# Reshaping a nanobody against a bacterial acetyltransferase

The target was an acetyltransferase from Hyphomicrobiales, annotated as a ribosomal protein N-acetylase. Its site centred on a helix carrying E39, R40, F44, A46 and E50, together with the loop residues R32 and P36 and strands bearing D68, S82 and L83.

Target sequence: MSIELRDASLSDLAGCHRCLDDVAREGRWLSRLGAPPLERYTAFVAGLREANAPQVVAVDREVVGWCDIAPDASPVRAHVGSLGMGLIASHRGQGLGQRLLTLALERARQRGLERIELSVLHDNAPARALYERLGFQIEGRRRRDWKRDGLYRDSILMALDLGAG

Starting nanobody sequence: QVQLVESGGGLVQAGGSLRLSCAASGATSSIDYMTWFRQAPGKEREFVAAVNARTGRSTYLPSVKGRFTISRDNAKNTVYLQMSSLKPEDTAVYYCGGFSRGKNSRFYDIGYWGQGTQVTVSS

Folding the sequences together gives this model.
């Protein structure tokens, strides 16, 4: 079974939105509990394309995972990108996340980004392990950053230095 | 707050042209992207075009690329959609949208919409 990793196109918009929504609704991996409405997600993707930002997908007949790196809008942070990624449940635990992240980071270097930031829920052990393997380092912790049904979770702030271009 | 007002819609024959305008007022400096969406009867809103408020770079729905041009006039806080080679399939209400990032979000969760302007393309 061959899983394709490639740059996203606008034809992937619905598949990426579905993946984000599926992962978010599990209530375990992402700080969001569902994808934004399709129109606002579409605006986000249009912004990535305008910025020539990394957006890669994993495809197994359908989109099964994504990784995007959105450049910061501030002129004093133009060298910085913000990372988001996920895989649907059936495609986890097979090394696909590392392949997807590696491709996205390659695109980020080509784009001239120098620093990649992310936040991850403190108890998302698989994602934290992946980010550490790829060289991300912890820069902070936002305590009680997330609350639902009386349960608190923290956000771990991580970054990867790609070096000056 | 941001207010968006579209104008320039109307009835036009296939092959014709129209220019839509979206005048923005209020706290417009917070807007990262200005967009056009459209909605045909019985269908979901569809992305048409977007322009970065700072750089002027644009992105288009593939089916309109080459026929539609989004542009901006920062002095007038106005975004335009120049439409040419119009087809009956372009018939829709066209909405101007303005988006900025939400608090603690990578997505454009803060959005403003105009009331829409009707474009009707007759065959």
């Amino acid at each position: 079974m061959s899983i394709e990793l490639r740059d996203a196109s606008l034809s992937d918009l619905a598949g990426c939105h579905r993946c984000l929504d599926d992962v978010a609704r599990e209530g375990r991996w992402l700080s969001r509990l569902g994808a934004p409405p399709l129109e606002r997600y579409t605006a986000f993707v249009a912004g990535l394309r305008e910025a020539n930002a990394p957006q890669v997908v994993a495809v197994d007949r359908e989109v099964v995972g994504w990784c995007d790196i959105a450049p910061d809008a501030s002129p004093v942070r133009a060298h910085v990108g913000s990372l988001g990624m996920g895989l649907i449940a059936s495609h986890r635990g097979q090394g696909l996340g590392q392949r997807l992240l590696t491709l996205a980071l390659e695109r980020a270097r080509q784009r001239g980004l120098e620093r990649i930031e992310l936040s991850v829920l403190h108890d998302n052990a698989p994602a934290r392990a992946l980010y550490e393997r790829l060289g991300f380092q912890i820069e902070g912790r936002r305590r009680r950053d997330w609350k639902r049904d009386g349960l608190y979770r923290d956000s771990i702030l991580m970054a990867l230095d790609l070096g000056a271009g | 707050q941001v207010q968006l007002v579209e104008s320039g819609g109307g009835l036009v024959q296939a092959g014709g042209s129209l220019r839509l305008s979206c005048a923005a007022s209020g706290a417009t400096s917070s807007i990262d992207y200005m967009t056009w969406f459209r909605q045909a009867p019985g269908k979901e809103r569809e992305f048409v075009a977007a322009v970065n408020a700072r750089t002027g770079r644009s992105t288009y729905l593939p089916s309109v690329k080459g026929r539609f041009t989004i542009s901006r006039d920062n002095a007038k806080n106005t975004v335009y959609l120049q439409m040419s080679s119009l087809k009956p399939e372009d018939t829709a209400v066209y909405y101007c949208g303005g988006f900025s990032r939400g608090k603690n979000s990578r997505f454009y969760d803060i959005g403003y919409w105009g009331q829409g302007t009707q474009v009707t393309v007759s065959s």

Residues are numbered sequentially along each chain, without an antibody numbering scheme. Nothing was measured in the laboratory, and all structures and effects on binding were computed.

In the starting model, the binder's CDR1 and CDR2 gathered around target E50, while its framework residues F37, F47 and W113 lay against the helix. In CDR3, binder R106 reached the strands, and F107 nestled among target L20, R32, P36, Y41 and F44. Each variant was built on the running best and compared with it.

## The charged patches at target R40 and E50

For I110K, in CDR3, the prediction was that binding went down. Binder I110 had only grazed target R40, and the lysine found no lasting partner. A positive charge near an arginine may have been unfavorable, but such sparse contacts did not establish a cause. The starting design remained the running best.

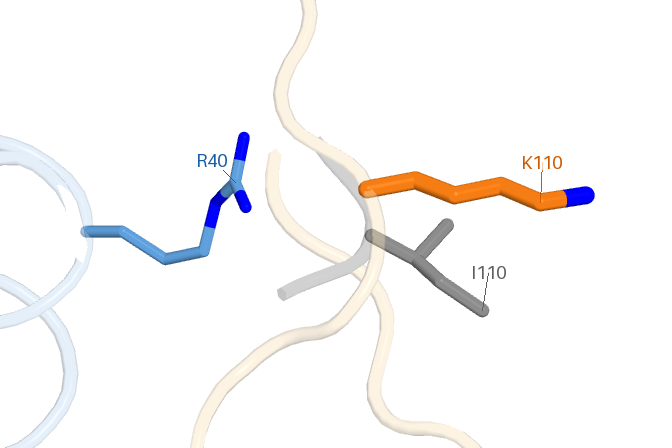
Binder I110K is shown with target R40, with the old side chain in gray, the new one in orange and the target in blue. These views use one predicted model apiece and draw its polar contacts as dashes; a bond that most other predictions lack is treated as absent in the text.

R57G in CDR2, together with D109E in CDR3, seemed to enhance predicted affinity. Binder R57 had rested against target E50, which glycine hardly reached. Binder D109 had formed a salt bridge with target R32 and a backbone hydrogen bond to R40; glutamate kept these and added a salt bridge to R40. Its extra methylene plausibly gave the same charge a more useful reach, although the gain could not be assigned to either substitution alone. Both were carried forward.

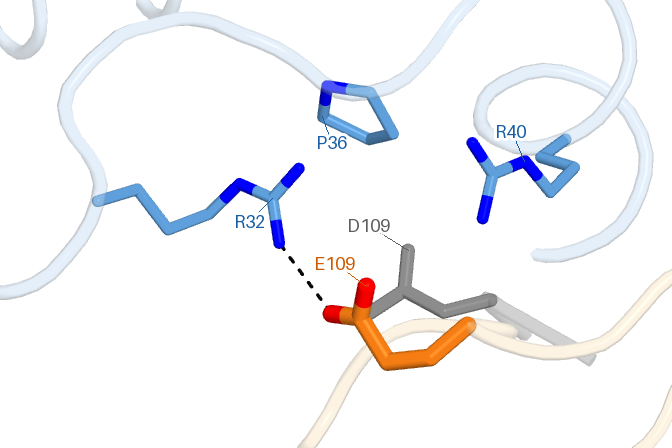
Binder D109E is shown with target R32, P36 and R40.

Under Y33R in CDR1 and S58T in CDR2, modelled affinity moved upward. Binder Y33 had leaned on target G47 and hydrogen-bonded to its backbone and to E50. Arginine exchanged these contacts for a salt bridge with E50, while binder position 58 stayed at the fringe of that glutamate. Elsewhere, binder E109 lost its backbone hydrogen bond to target R40. The new charge pair was a reasonable explanation, but Y33R was not tested alone. Both substitutions joined the running best.

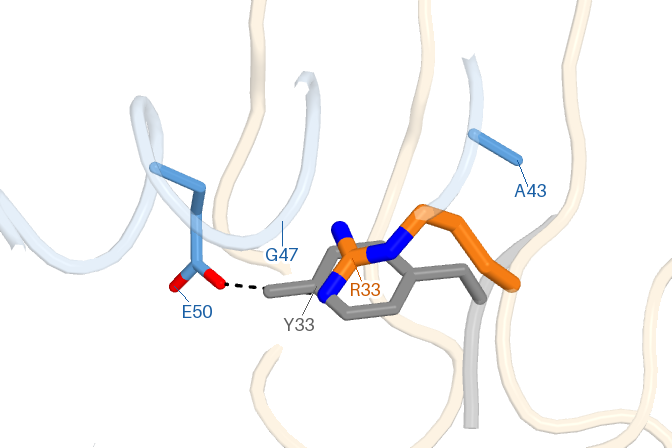
Binder Y33R is shown with target A43, G47 and E50.

## The pocket at target Y41 and the rim near E50

With T58H in CDR2 and F107Q in CDR3, binding was expected to decrease sharply relative to the running best. Binder T58 had little contact with target E50, whereas F107 had filled the pocket lined by target L20, R32, P36, Y41 and F44. The variant could not be placed reliably, so its contacts were unknown. A polar amide is generally a poor replacement for a ring in greasy surroundings, though the histidine may also have hurt. Neither was kept.

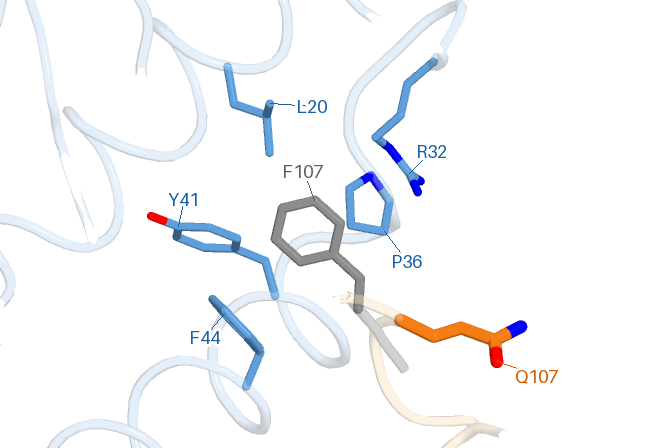
Binder F107Q is shown with target L20, R32, P36, Y41 and F44.

The CDR2 variant R54L with G57Y was predicted to be strongly affinity-lowering and was discarded. Binder R54 had hydrogen-bonded to the backbone of target A73, which a leucine side chain cannot do. Binder Y57 made more contact than glycine, lying against target R49 and E50 and bonding to the R49 backbone.

Other binder residues shifted too. R33, N52 and F99 gained packing, but F47 lost its contact with target A46, T59 its bond to the A46 backbone, and R106 its contact with target L83. The lost arginine bond or a displacement by the bulky tyrosine could each have contributed.

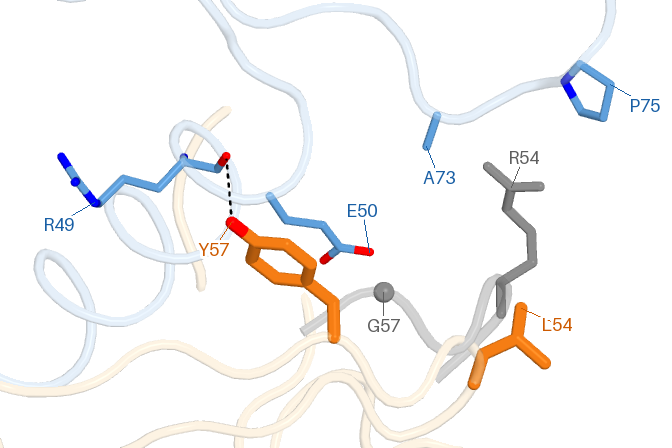
Binder G57Y and R54L are shown with target R49, E50, A73 and P75.

R33H and F107Y, applied together, yielded a much looser binder in the model. Binder H33 rested on target G47 without the salt bridge to E50, as suits a shorter, mostly neutral side chain. Binder Y107 kept the same neighbors as phenylalanine but brought a hydroxyl into a largely nonpolar pocket. Nearby, binder R106 lost packing on target S82, and backbone bonding to target R40 passed from binder Y108 to E109. Either the missing charge or the added hydroxyl might have been costly, and both substitutions were dropped.

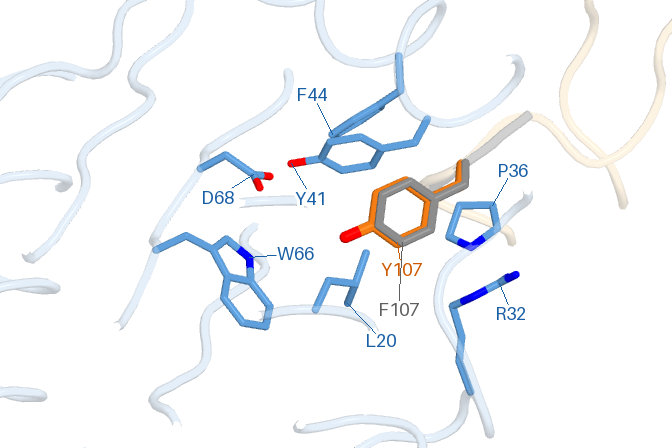
Binder F107Y is shown with target L20, R32, P36, Y41, F44, W66 and D68.

## The strands around target D68

For R106Y, computed binding went down. Binder R106 had formed a salt bridge with target D68, hydrogen-bonded to the side chain and backbone of S82, and lain against S82 and L83. Tyrosine spread across target F44, D68, A70, S82, L83 and G84, with hydrogen bonds to D68, S82 and G84. This broader footprint apparently did not make up for losing the charge pair, so arginine stayed.

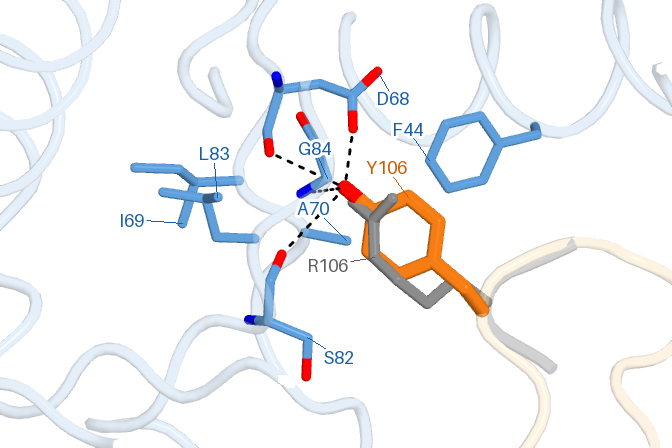
Binder R106Y is shown with target F44, D68, I69, A70, S82, L83 and G84.

R106K seemed to diminish predicted affinity and was not adopted. Lysine preserved the salt bridge with target D68 and touched F44, but lost the contacts with S82 and L83. Read alongside the tyrosine variant, this suggested that the site favored both a positive charge and well-placed hydrogen bonds, which arginine's flat guanidinium group can supply at once.

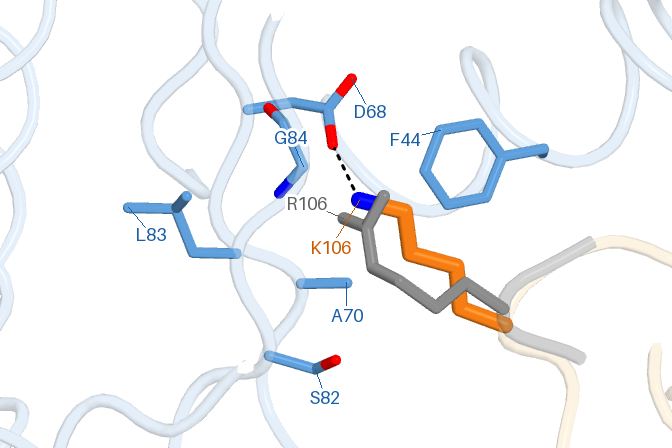
Binder R106K is shown with target F44, D68, A70, S82, L83 and G84.

Under G57K and R106Q, modelled affinity moved steeply downward. No trustworthy arrangement of the complex emerged, leaving no new contacts to interpret. Glutamine is shorter than arginine and uncharged, so it could not have reproduced the salt bridge to target D68. The effect of placing lysine at binder position 57, previously just within reach of target E50, could not be separated out. The running best was unchanged.

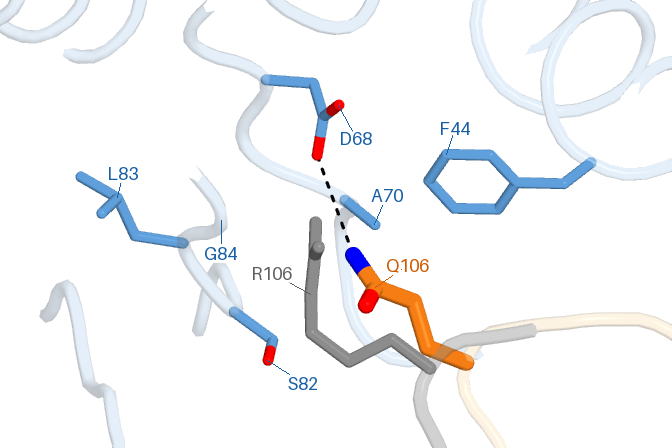
Binder R106Q is shown with target F44, D68, A70, S82, L83 and G84.

## CDR2 and CDR3 across the helix and strands

With G57R and T58S, binding was expected to decrease relative to the running best. These substitutions restored the starting residues: binder R57 again lay against target E50, S58 remained peripheral, and R33 picked up contact with target A43. The result implied that G57, T58 or both were useful in this background, although the contacts did not show why. Both were retained.

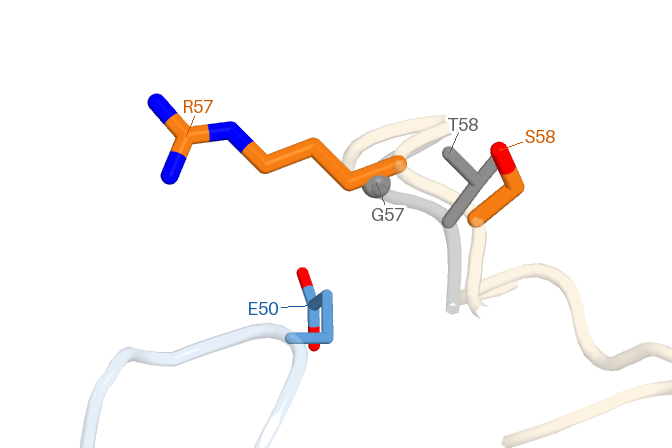
Binder G57R and T58S are shown with target E50.

The CDR2 variant T55I with T59N was predicted to be affinity-lowering. Binder T55 had brushed target E50, and isoleucine made no stable contact. Binder T59 had hydrogen-bonded to the backbones of target A46 and E50, whereas asparagine held only to A46. Binder G57 gained a backbone bond to target E50, but binder N52 lost its bond there and F37 came away from target T42. Disturbing the polar network around E50 may have caused the decline, and the pair was set aside.

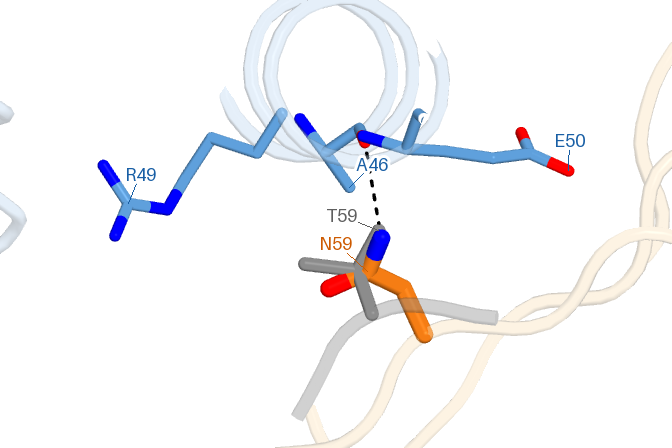
Binder T59N is shown with target A46, R49 and E50.

I110K, applied to the current design, yielded a binder predicted to be about equivalent to the running best. Like isoleucine, the lysine only skimmed target R40, while binder E109 regained its backbone bond to that residue. The same substitution had been unfavorable in the starting design, so its effect appeared to depend on the surrounding sequence. It was not carried forward.

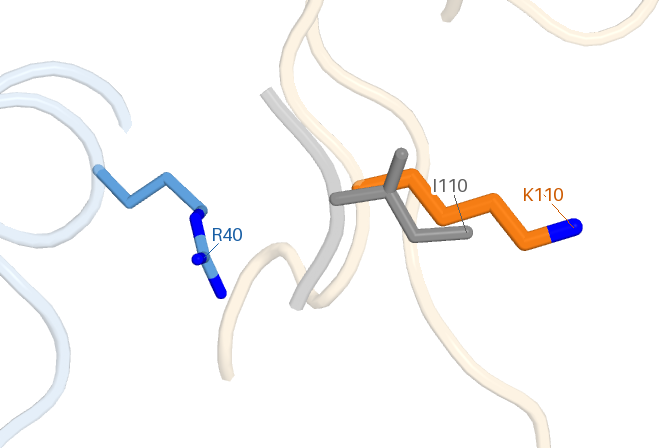
Binder I110K is shown with target R40.

For R33N with R106Y, computed binding went down a long way. Binder N33 gave up the salt bridge with target E50 and made only glancing contact with A43 and G47. Binder Y106 again covered the strands and formed hydrogen bonds, without a charge to pair with target D68. Because the loss exceeded that for R106Y alone, it supported a contribution from binder R33. Both arginines stayed.

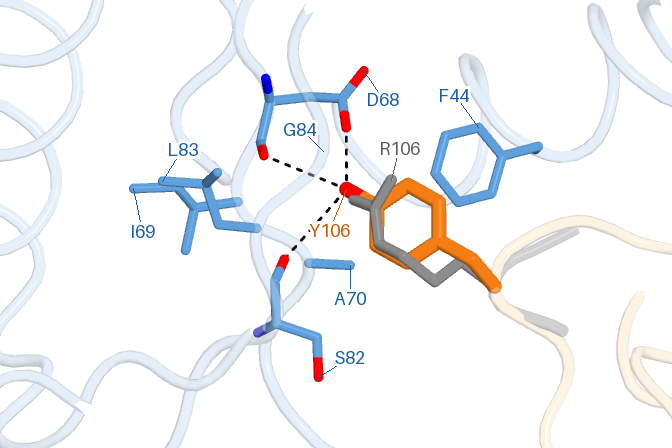
Binder R106Y is shown with target F44, D68, I69, A70, S82, L83 and G84.

T59N on its own seemed to diminish predicted affinity greatly. Asparagine still bonded to the backbone of target A46 and lay against A46 and E50, but the bond to the E50 backbone was again absent. Threonine's compact shape and hydroxyl placement probably fitted this part of the helix better, and it was retained. The contacts did not clearly explain why the penalty had been smaller alongside T55I.

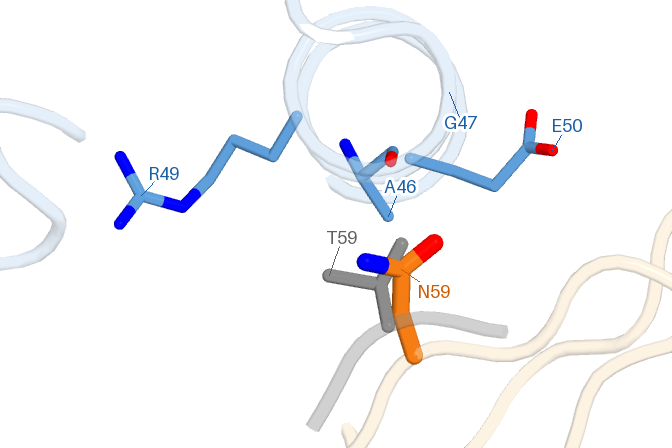
Binder T59N is shown with target A46, G47, R49 and E50.

## CDR3 around target R40

Under F99V and Y108N, modelled affinity moved far downward. Both binder rings had rested on target R40 and A43, and Y108 had also touched F44 and made a backbone hydrogen bond to R40. The variant's position on the target was too uncertain to read. Removing so much aromatic surface likely undermined packing against the helix, though neither substitution was tested separately. Both were rejected.

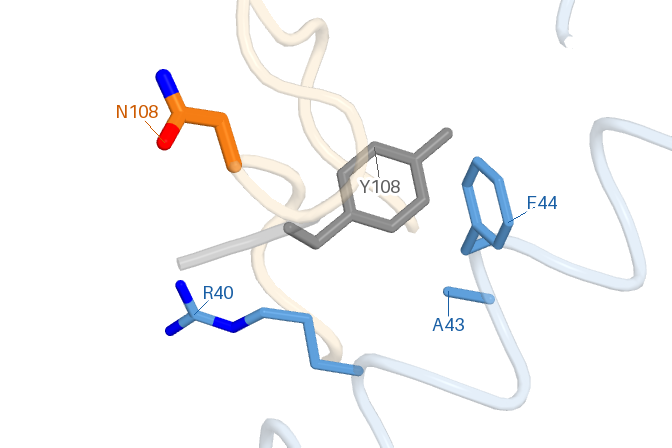
Binder Y108N is shown with target R40, A43 and F44.

With G111D, binding was expected to increase relative to the running best. Binder G111 had scarcely reached target R40, whereas aspartate settled against it and formed a salt bridge. Binder F99 gained contact with target E39, and backbone bonding to R40 shifted from binder Y108 to E109. Since the substitution was made alone, the gain belonged to it, most plausibly through the new charge pair. It was carried forward.

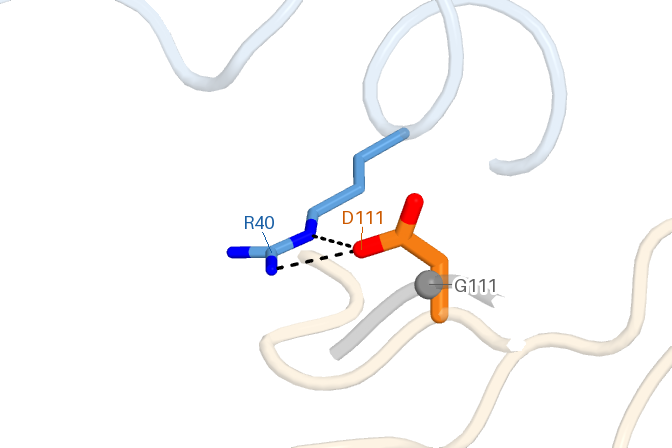
Binder G111D is shown with target R40.

## The interface as a whole

The best design overall carried Y33R, R57G, S58T, D109E and G111D. It was predicted to bind far better than the starting nanobody, and its interface was modelled with confidence.

Final nanobody sequence: QVQLVESGGGLVQAGGSLRLSCAASGATSSIDRMTWFRQAPGKEREFVAAVNARTGGTTYLPSVKGRFTISRDNAKNTVYLQMSSLKPEDTAVYYCGGFSRGKNSRFYEIDYWGQGTQVTVSS

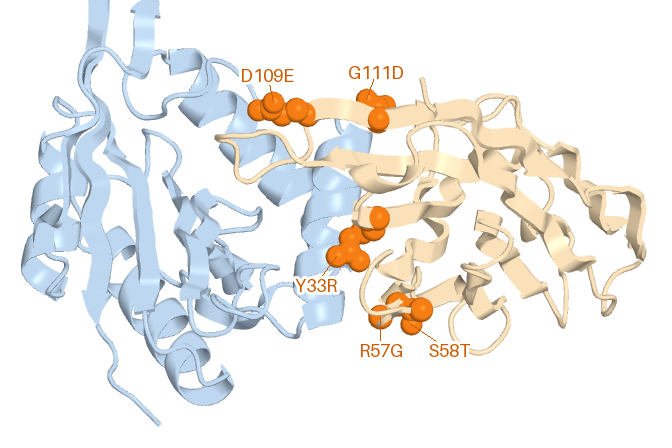
The final complex is shown with the target in pale blue, the binder in pale orange and the side chains that differ from the start as orange spheres.

The predictions favored a binder that matched the target's charges locally: arginine at 33 facing target E50, arginine at 106 reaching target D68 and S82, and aspartate at 111 beside target R40. Glutamate at binder position 109 was less firmly supported, since it arrived with another substitution and its salt bridges were not evident in the final model.

The favored binder also kept aromatic surface against the target, with F107 in the pocket and F99 and Y108 on the helix, although these were only ever changed in paired substitutions. In CDR2, the predictions preferred threonine at 59 and the combination of G57 and T58. They argued against replacing R106 even with lysine, exchanging T59 for asparagine, removing the charge at 33, or making the CDR3 aromatics smaller or more polar. Lysine at 110 offered no predicted gain, and every variant that put a large side chain at 57 fared worse, though always in company with another change.